The target was a guanylate cyclase domain-containing protein from Phyllobacterium.

Target sequence: MMHFENQPSRSGLMNPRIYPINSEKSDATHARLVFAAVLFADIKGFTRFCQSVDPCVAFHTLSTFHQRMAKVVAEYSTTVTTNAGDEVMAAWCGTPSTVSSTALRCGFAMLESIDAWNHEDVSFRPGLNIGVGLHAGPVILGRIPSLRESRMSVFGDTVNTASRLEHMTRIYPTGLIASDELVRVVCKHSPSETGINRLHSAITTTIRDRTGLLSIRIAI

Starting nanobody: EVQLVESGGRLVRTGGSLRLSCAASGSTFSINAVGWFRQAPGKEREVVALIGWNEDITWHADFVKGRFTISRDNAKNTVYLQMNSLKPEDTAVYYCAAFSGNWTKVYWGQGTQVTVSS

Backbone model:
């Protein structure tokens, strides 16, 4: 299967290369190693909610959730957006500071959209809650062949780590968790970014990841 | 929309105990979590403990671990901070904060003074 060799420059720029996936068969996709900010969002407690209501109500709630999240995401020019069940994944590939700031703004905008929805629909008392996880780092960007269509996708540990941070919003009393890597990139280049104050004064802790410990920041 | 009233702060001897209360009123349906914070003279405000409003999830800062316990009484819309084995270093104004609107909003109480004497 496709292998890549990539050597980031000493200036910190990514220098991804595209390699053939198989010498016997060429692939129309151009897989490359790039920097990305990755966001996961989903509805907390959705399984329990679905068990407590008519399936048609559950479907309507899920459909409206995805419509609202799609509206938010459309304002932020994502490279990749994927929906699965009650989960939204978005990724921005590009300059570390730009994509990390954009992802952070999008994450808080998603929380705001759900808050607005809760005020519009009093049947959601105590209201819907989402969790947002954000991480930034290297990903493989490319088209993955499928039986139905080829779509741009991101792959790698950065994606899995962002998903894990989203899940941890169920362990810490917060709606958004970001990796320290993402926050540091934002602080270095965009210190006045909206929402960053929520992460500077927040709880900083470590968790185990693929390489040992990962520092995270919990928005409060 | 959310109002918070702290109470229970007072002068206490080293080694003593104290319970702080934070009563919430207003649009409490939107509260996600409540926290206790403290600010000592000449220091920045720091988070002490957090509790989920509709979830039994708690967190305590390392500097109070084993001594302070956050809890909640749903019937009274009230959050408590049980403070044991008090030290002079715990002297501060203690504030409660409500995080609401899917964590998009924060409401603060007026604070209650805790003084721990030698």
């Amino acid at each position: 299967m496709m292998h890549f060799e990539n050597q980031p420059s000493r200036s910190g720029l990514m220098n991804p290369r595209i390699y053939p996936i198989n010498s016997e068969k060429s692939d129309a996709t151009h897989a490359r190693l790039v920097f990305a900010a990755v966001l996961f969002a989903d509805i907390k407690g959705f399984t329990r909610f679905c068990q407590s209501v008519d399936p048609c109500v559950a479907f309507h709630t899920l459909s409206t959730f995805h419509q609202r999240m799609a509206k938010v995401v459309a304002e932020y020019s994502t490279t990749v957006t994927t929906n699965a069940g009650d989960e939204v994944m978005a990724a921005w590939c590009g300059t570390p500071s730009t994509v990390s700031s954009t992802a952070l703004r999008c994450g808080f905008a998603m929380l705001e959209s759900i808050d607005a929805w809760n005020h519009e629909d009093v049947s959601f008392r105590p209201g819907l809650n989402i969790g947002v996880g954000l991480h930034a780092g290297p990903v493989i960007l490319g088209r993955i062949p499928s039986l139905r269509e080829s779509r741009m996708s991101v792959f790698g540990d950065t994606v899995n780590t962002a998903s894990r941070l989203e899940h941890m919003t169920r362990i810490y009393p917060t709606g958004l968790i970001a990796s320290d890597e993402l926050v540091r990139v934002v602080c270095k280049h965009s210190p006045s970014e909206t929402g960053i104050n929520r992460l500077h004064s927040a709880i900083t802790t470590t968790i185990r990841d693929r390489t040992g410990l990962l520092s995270i920041r919990i928005a409060i | 929309e959310v109002q918070l009233v702290e109470s229970g702060g007072r002068l206490v001897r080293t080694g003593g105990s104290l319970r702080l209360s934070c009563a919430a009123s207003g649009s409490t349906f939107s509260i996600n979590a409540v926290g206790w914070f403290r600010q000592a003279p000449g220091k920045e405000r720091e988070v002490v403990a957090l509790i989920g409003w509709n979830e039994d999830i708690t967190w305590h800062a390392d500097f109070v671990k084993g001594r302070f316990t956050i809890s909640r009484d749903n019937a009274k819309n009230t959050v408590y901070l049980q403070m044991n084995s008090l030290k002079p270093e715990d002297t501060a104004v203690y504030y409660c904060a409500a995080f609401s609107g899917n964590w998009t909003k924060v409401y603060w109480g007026q604070g209650t003074q805790v003084t721990v004497s030698s």

Every structure and outcome described here was computed, not measured.

## Round 1: Positions 29 and 50

For the Phe29→Ser and Leu50→Phe variant, predicted binding was far weaker than the starting nanobody's. Binder Phe29 had rested against target Arg125, and Leu50 against target Pro173 and Ile203. The variant could not be placed reliably, and neither mutation could be blamed alone.

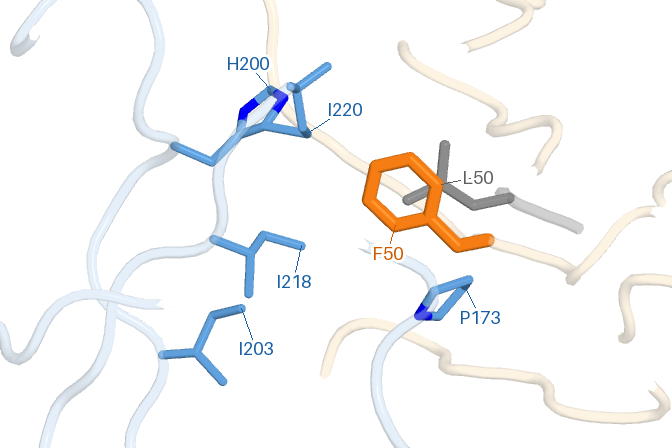
Leu50→Phe, with the old side chain gray, the new one orange, and target residues including Pro173 and Ile203 blue. The close-ups each come from a single predicted structure, whose polar contacts are dashed; the description keeps to bonds found in a majority of the models.

## Round 2: Position 29

With Phe29→Gln alone, modelled binding went up, and this became the parent sequence. Glutamine gave up the contact with target Arg125 and found no lasting partner. The benefit may have been indirect: binder Leu50 now reached target Ile220, and binder Asn102 hydrogen-bonded to target Asp115.

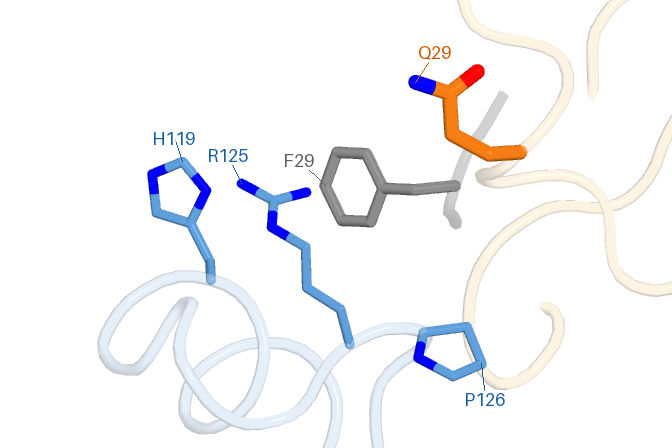
Phe29→Gln beside target His119, Arg125 and Pro126.

## Round 3: Positions 50, 99 and 104

For Leu50→Met, Phe99→Trp and Thr104→Lys, binding was expected to fall sharply. Binder Leu50 and Phe99 had shared target Ile220, while Thr104 lay against target Leu111, Glu112 and Asp115. The larger replacements may have crowded the interface, but no dependable structure emerged to show it.

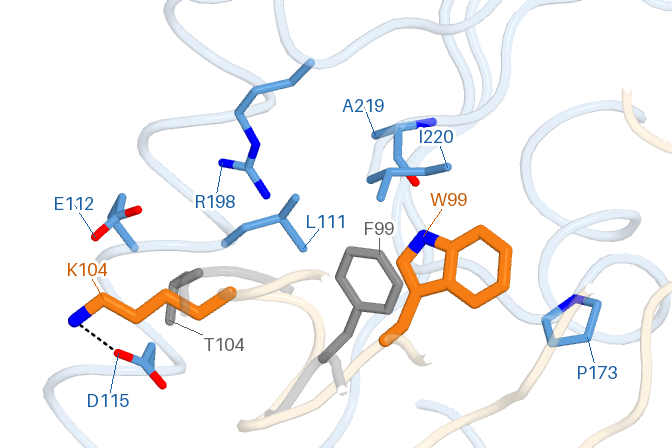
Thr104→Lys and Phe99→Trp near target Leu111, Glu112, Asp115 and Ile220.

## Round 4: Positions 33, 52 and 106

Next came Ala33→Thr, Gly52→Ala and Val106→Ala. Predicted affinity was raised, and all three were carried forward. Where Ala33 had only grazed target Pro173, threonine packed against it and hydrogen-bonded to its backbone. Position 52 still just brushed that proline and 106 made no stable contact, so Thr33 was the likeliest contributor, though it was never tested alone.

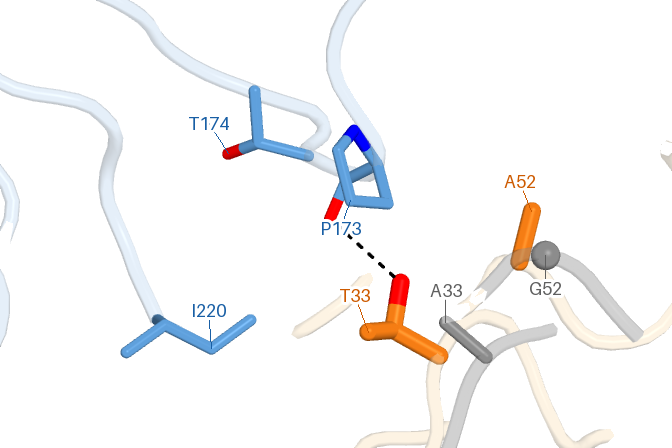
Ala33→Thr and Gly52→Ala beside target Pro173 and Thr174.

## Round 5: Positions 99 and 103

For the Phe99→Leu and Trp103→Tyr variant, expected binding was stronger, making it the new parent sequence. Leu99 kept target Ile220 and added Thr174. Tyr103 preserved the tryptophan's packing against target Lys44, Asn129, Thr174 and Gly175, and added a hydrogen bond to Lys44, as its hydroxyl allows. Either mutation, or both, could have helped.

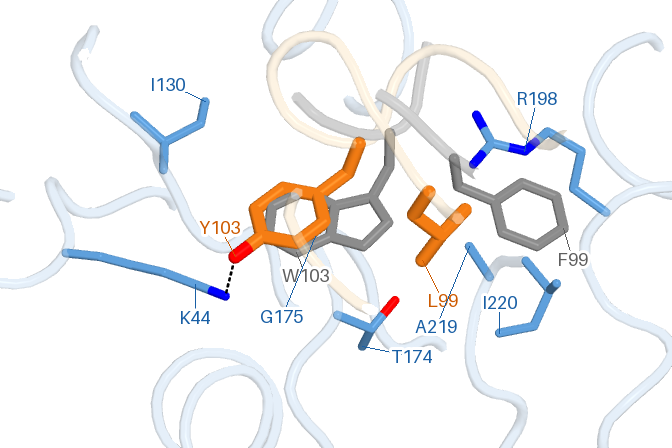
Trp103→Tyr and Phe99→Leu among target Lys44, Thr174, Gly175 and Ile220.

## Round 6: Positions 100, 103 and 104

With Ser100→Leu, Tyr103→Trp and Thr104→Glu, computed binding went down steeply. Binder Ser100 had no regular partner, but Tyr103 had bonded to target Lys44 and Thr104 had touched target Glu112. Repulsion between the glutamates was plausible, although the variant's placement was too uncertain to tell.

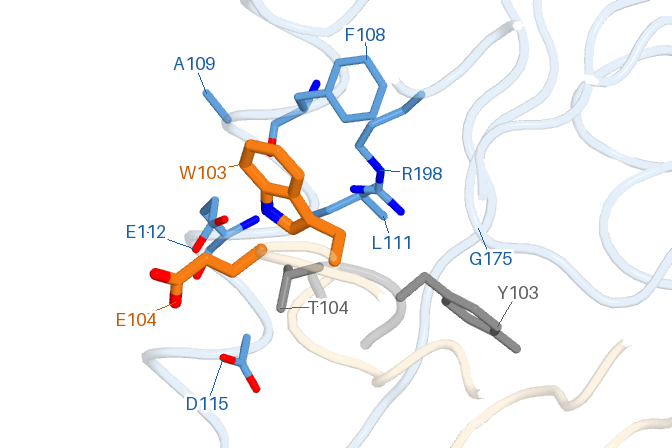
Tyr103→Trp and Thr104→Glu, laid onto the parent's pose, near target Leu111, Glu112 and Arg198.

## Round 7: Position 103

For Tyr103→Arg, the model expected binding to fall a long way. Arginine retained the contacts with target Thr174, Gly175 and Arg198, but replaced the hydrogen bond to target Lys44 with a nearby positive charge. That repulsion, along with losing the ring, probably explained the drop.

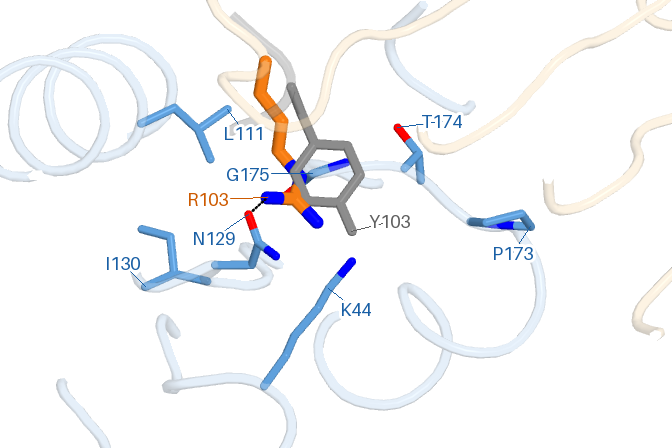
Tyr103→Arg beside target Lys44, Thr174 and Gly175.

## Round 8: Position 102

The next mutation was Asn102→Glu, and predicted affinity was greatly lowered. Asparagine had hydrogen-bonded to the target backbone at Leu111 and Ile130. Glutamate bonded to target Asn118 instead and brought its carboxylate close to target Asp115, a likely source of repulsion.

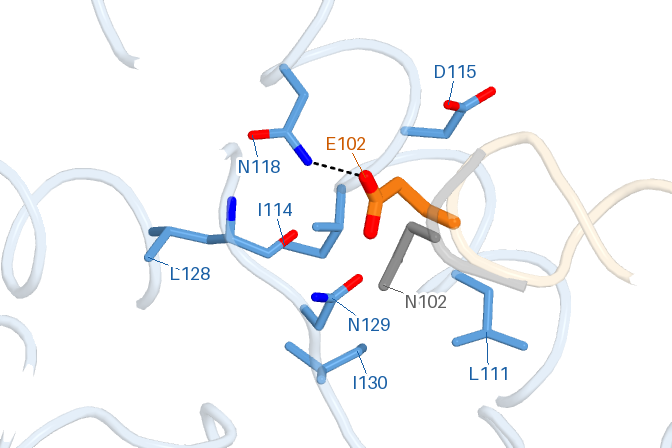
Asn102→Glu among target Leu111, Asp115, Asn118 and Ile130.

## Round 9: Position 102 again

For the Asn102→His variant, expected binding was on par with that of the parent sequence, which was retained. Histidine also lost the backbone bonds, but hydrogen-bonded to target Asp115. This suggested that those bonds were replaceable, and that glutamate's main problem had been its charge.

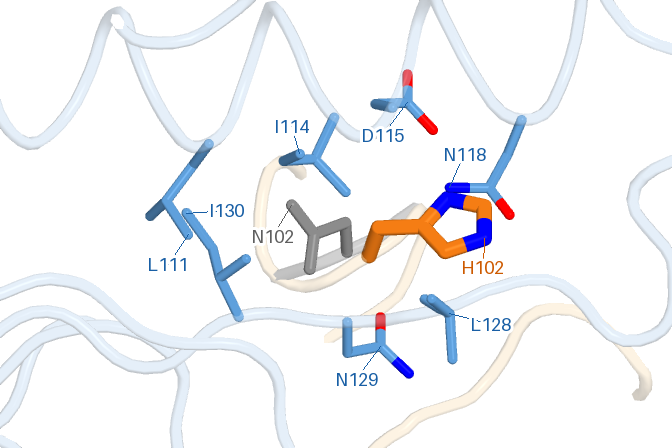
Asn102→His beside target Asp115 and Asn118.

## Round 10: Positions 33, 59 and 101

With Thr33→Ser, Trp59→Gln and Gly101→Ala, modelled binding went down markedly. Ser33 kept threonine's interactions with target Pro173, and binder position 101 remained marginal. Gln59 hydrogen-bonded to target Tyr172 but no longer covered Ile203. Losing the broad indole surface may have mattered most, though the mutations were not separated.

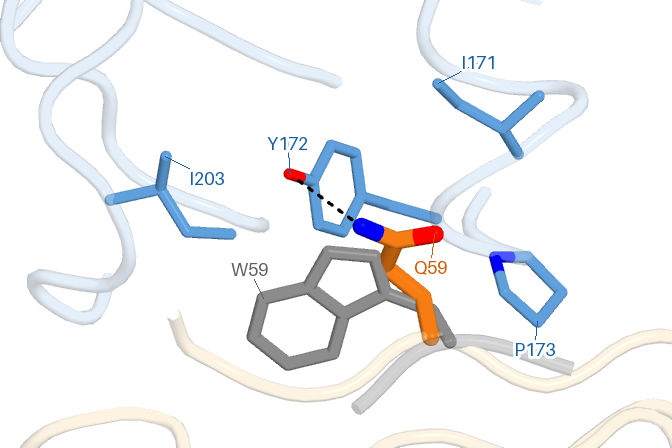
Trp59→Gln near target Tyr172, Pro173 and Ile203.

## Round 11: Positions 103 and 104

For Tyr103→Trp and Thr104→Gln, binding was predicted to fall substantially. Trp103 exchanged the hydrogen bond to target Lys44 for one to the Pro173 backbone, and Gln104 added one to target Asp115, while binder Leu99 lost target Thr174. These modest changes did not readily explain so large a drop.

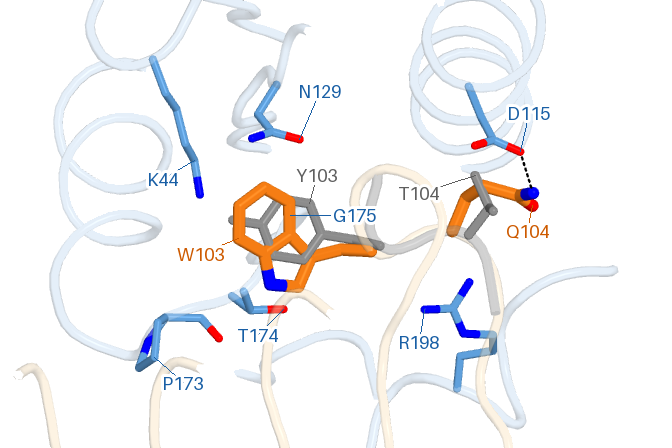
Tyr103→Trp and Thr104→Gln among target Lys44, Asp115 and Pro173.

## Round 12: Position 52

Then came Ala52→Tyr, which left computed affinity much lower. Alanine's methyl group had sat directly against target Pro173. There was probably no room for an aromatic ring, and no convincing bound arrangement was found.

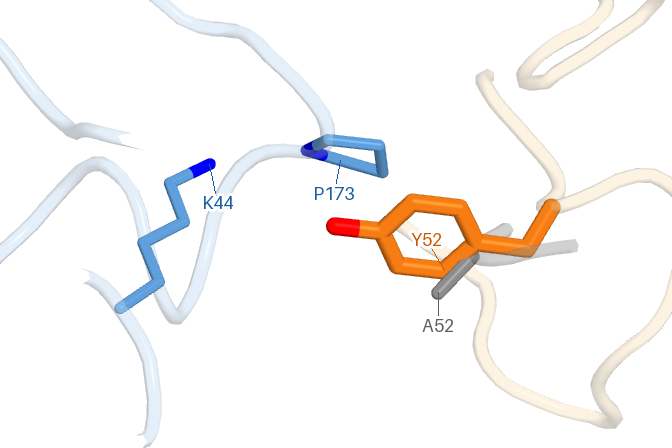
Ala52→Tyr near target Lys44 and Pro173.

## Round 13: Position 106

For the Ala106→Tyr variant, expected binding was weaker than the parent sequence's. Alanine had scarcely reached target Ile220, whereas tyrosine lay against both it and Arg198. The added contacts offered no explanation for the loss.

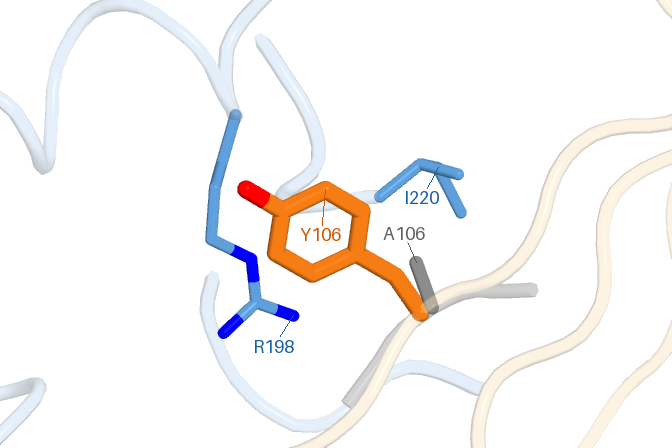
Ala106→Tyr beside target Arg198 and Ile220.

## Round 14: Position 50

With Leu50→Tyr, predicted binding went down heavily. Tyrosine kept target Pro173 but traded Tyr172 for Ile218 and Ile220, and the binder framework gained contacts with target His200 and Ser201. The larger ring may have nudged the nanobody into a poorer fit.

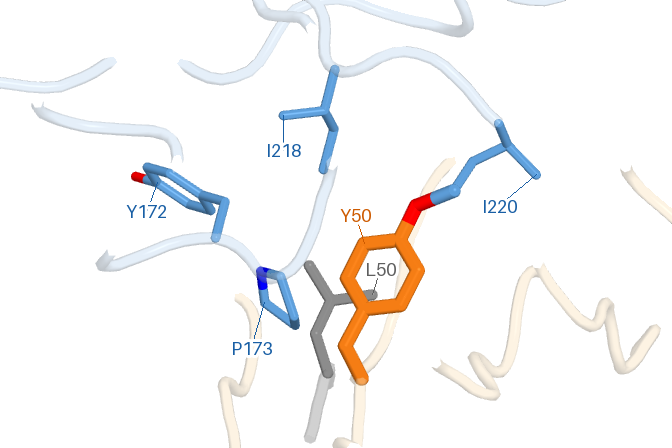
Leu50→Tyr among target Tyr172, Pro173, Ile218 and Ile220.

## Round 15: Positions 103 and 104 again

For Tyr103→Trp and Thr104→Glu, the model expected a steep fall in binding. As in round 6, the complex could not be modelled with confidence, so Ser100→Leu was not needed for that result. The pair removed the hydroxyl that served target Lys44 and presumably put an acid beside target Glu112.

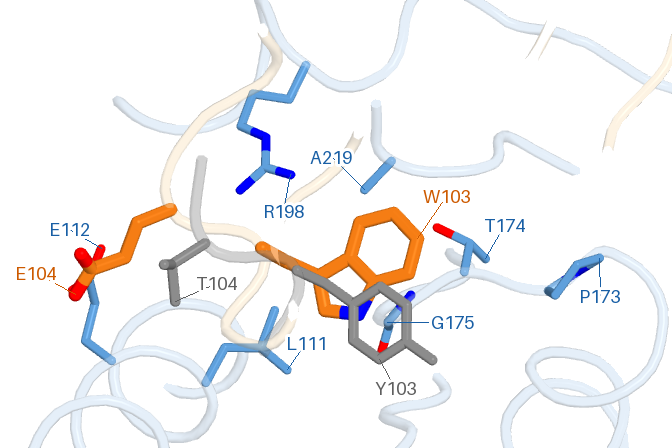
Tyr103→Trp and Thr104→Glu, superposed on the parent's pose, near target Glu112, Thr174 and Arg198.

## Round 16: Positions 99, 100 and 103

This round combined Leu99→Arg, Ser100→Leu and Tyr103→Trp, and predicted affinity was sharply lowered. Arg99 kept leucine's packing but brought a positive charge near target Lys44. Trp103 left the tyrosine's site for target Phe108, Leu111 and Glu112, while Leu100 merely skimmed target Asp115. Repulsion and a rearranged CDR3 loop could both have contributed.

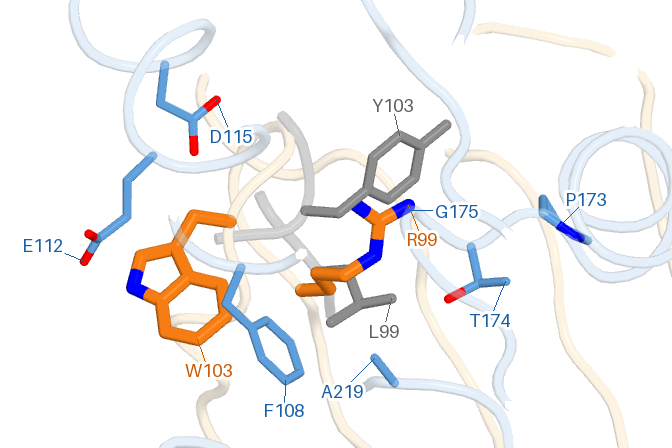
Tyr103→Trp and Leu99→Arg near target Phe108, Glu112 and Thr174.

## Round 17: Positions 57, 99 and 104

For the Ile57→Asn, Leu99→Arg and Thr104→Val variant, expected binding was far weaker than the parent sequence's. Asn57 added a hydrogen bond to the backbone of target Arg170, and Arg99 still touched target Thr174 and Ile220. Val104 left target Leu111, Glu112 and Arg198 for Asp115. That shift, or a charge on a largely nonpolar patch, may have been costly, but no mutation was isolated.

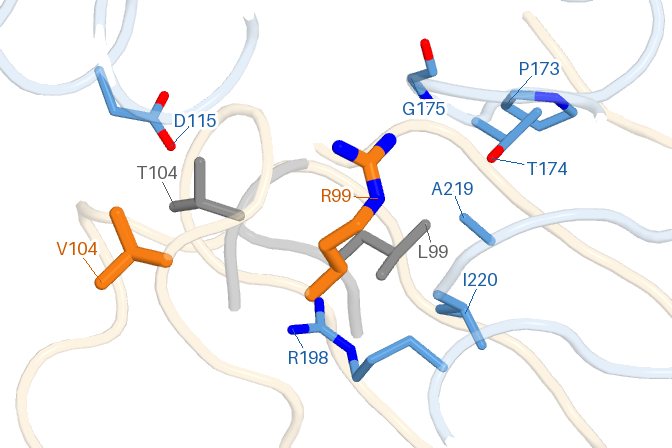
Leu99→Arg and Thr104→Val near target Asp115, Thr174, Arg198 and Ile220.

## The resulting design

The best design came from round 5 and was predicted to bind far better than the start. It carried Phe29→Gln, Ala33→Thr, Gly52→Ala, Phe99→Leu, Trp103→Tyr and Val106→Ala.

Final sequence: EVQLVESGGRLVRTGGSLRLSCAASGSTQSINTVGWFRQAPGKEREVVALIAWNEDITWHADFVKGRFTISRDNAKNTVYLQMNSLKPEDTAVYYCAALSGNYTKAYWGQGTQVTVSS

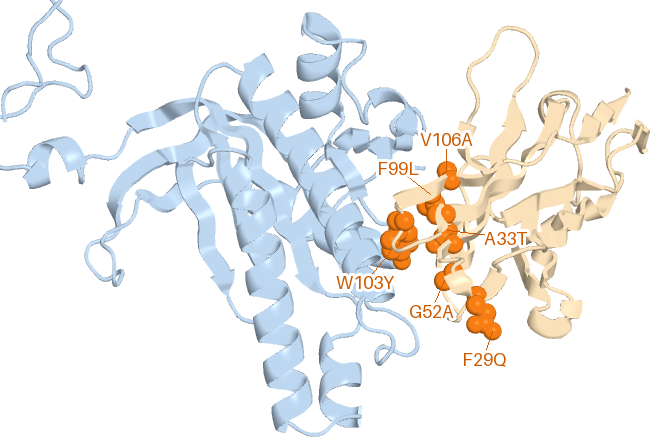
The final complex, with the target pale blue, the binder pale orange and side chains that differ from the start as orange spheres.

The predictions favored a snug, mostly nonpolar fit around target Tyr172, Pro173, Ile203 and Ile220. On the binder, that meant leucines at 50 and 99, a small residue at 52, tryptophan at 59 and a hydroxyl at 33 for the target backbone, supported by Phe37, Val47, Ile57 and Trp108. In CDR3 they favored tyrosine at 103 facing target Lys44, a neutral hydrogen-bonding residue such as asparagine or histidine at 102, and threonine at 104. Binder Lys105, never varied, formed a salt bridge with target Asp115.

The predictions argued against aromatic bulk at binder positions 50, 52 and 106, positive charge at 103 and negative charge at 102. Less directly, since these appeared only in combinations, they also argued against arginine at 99 and glutamate at 104.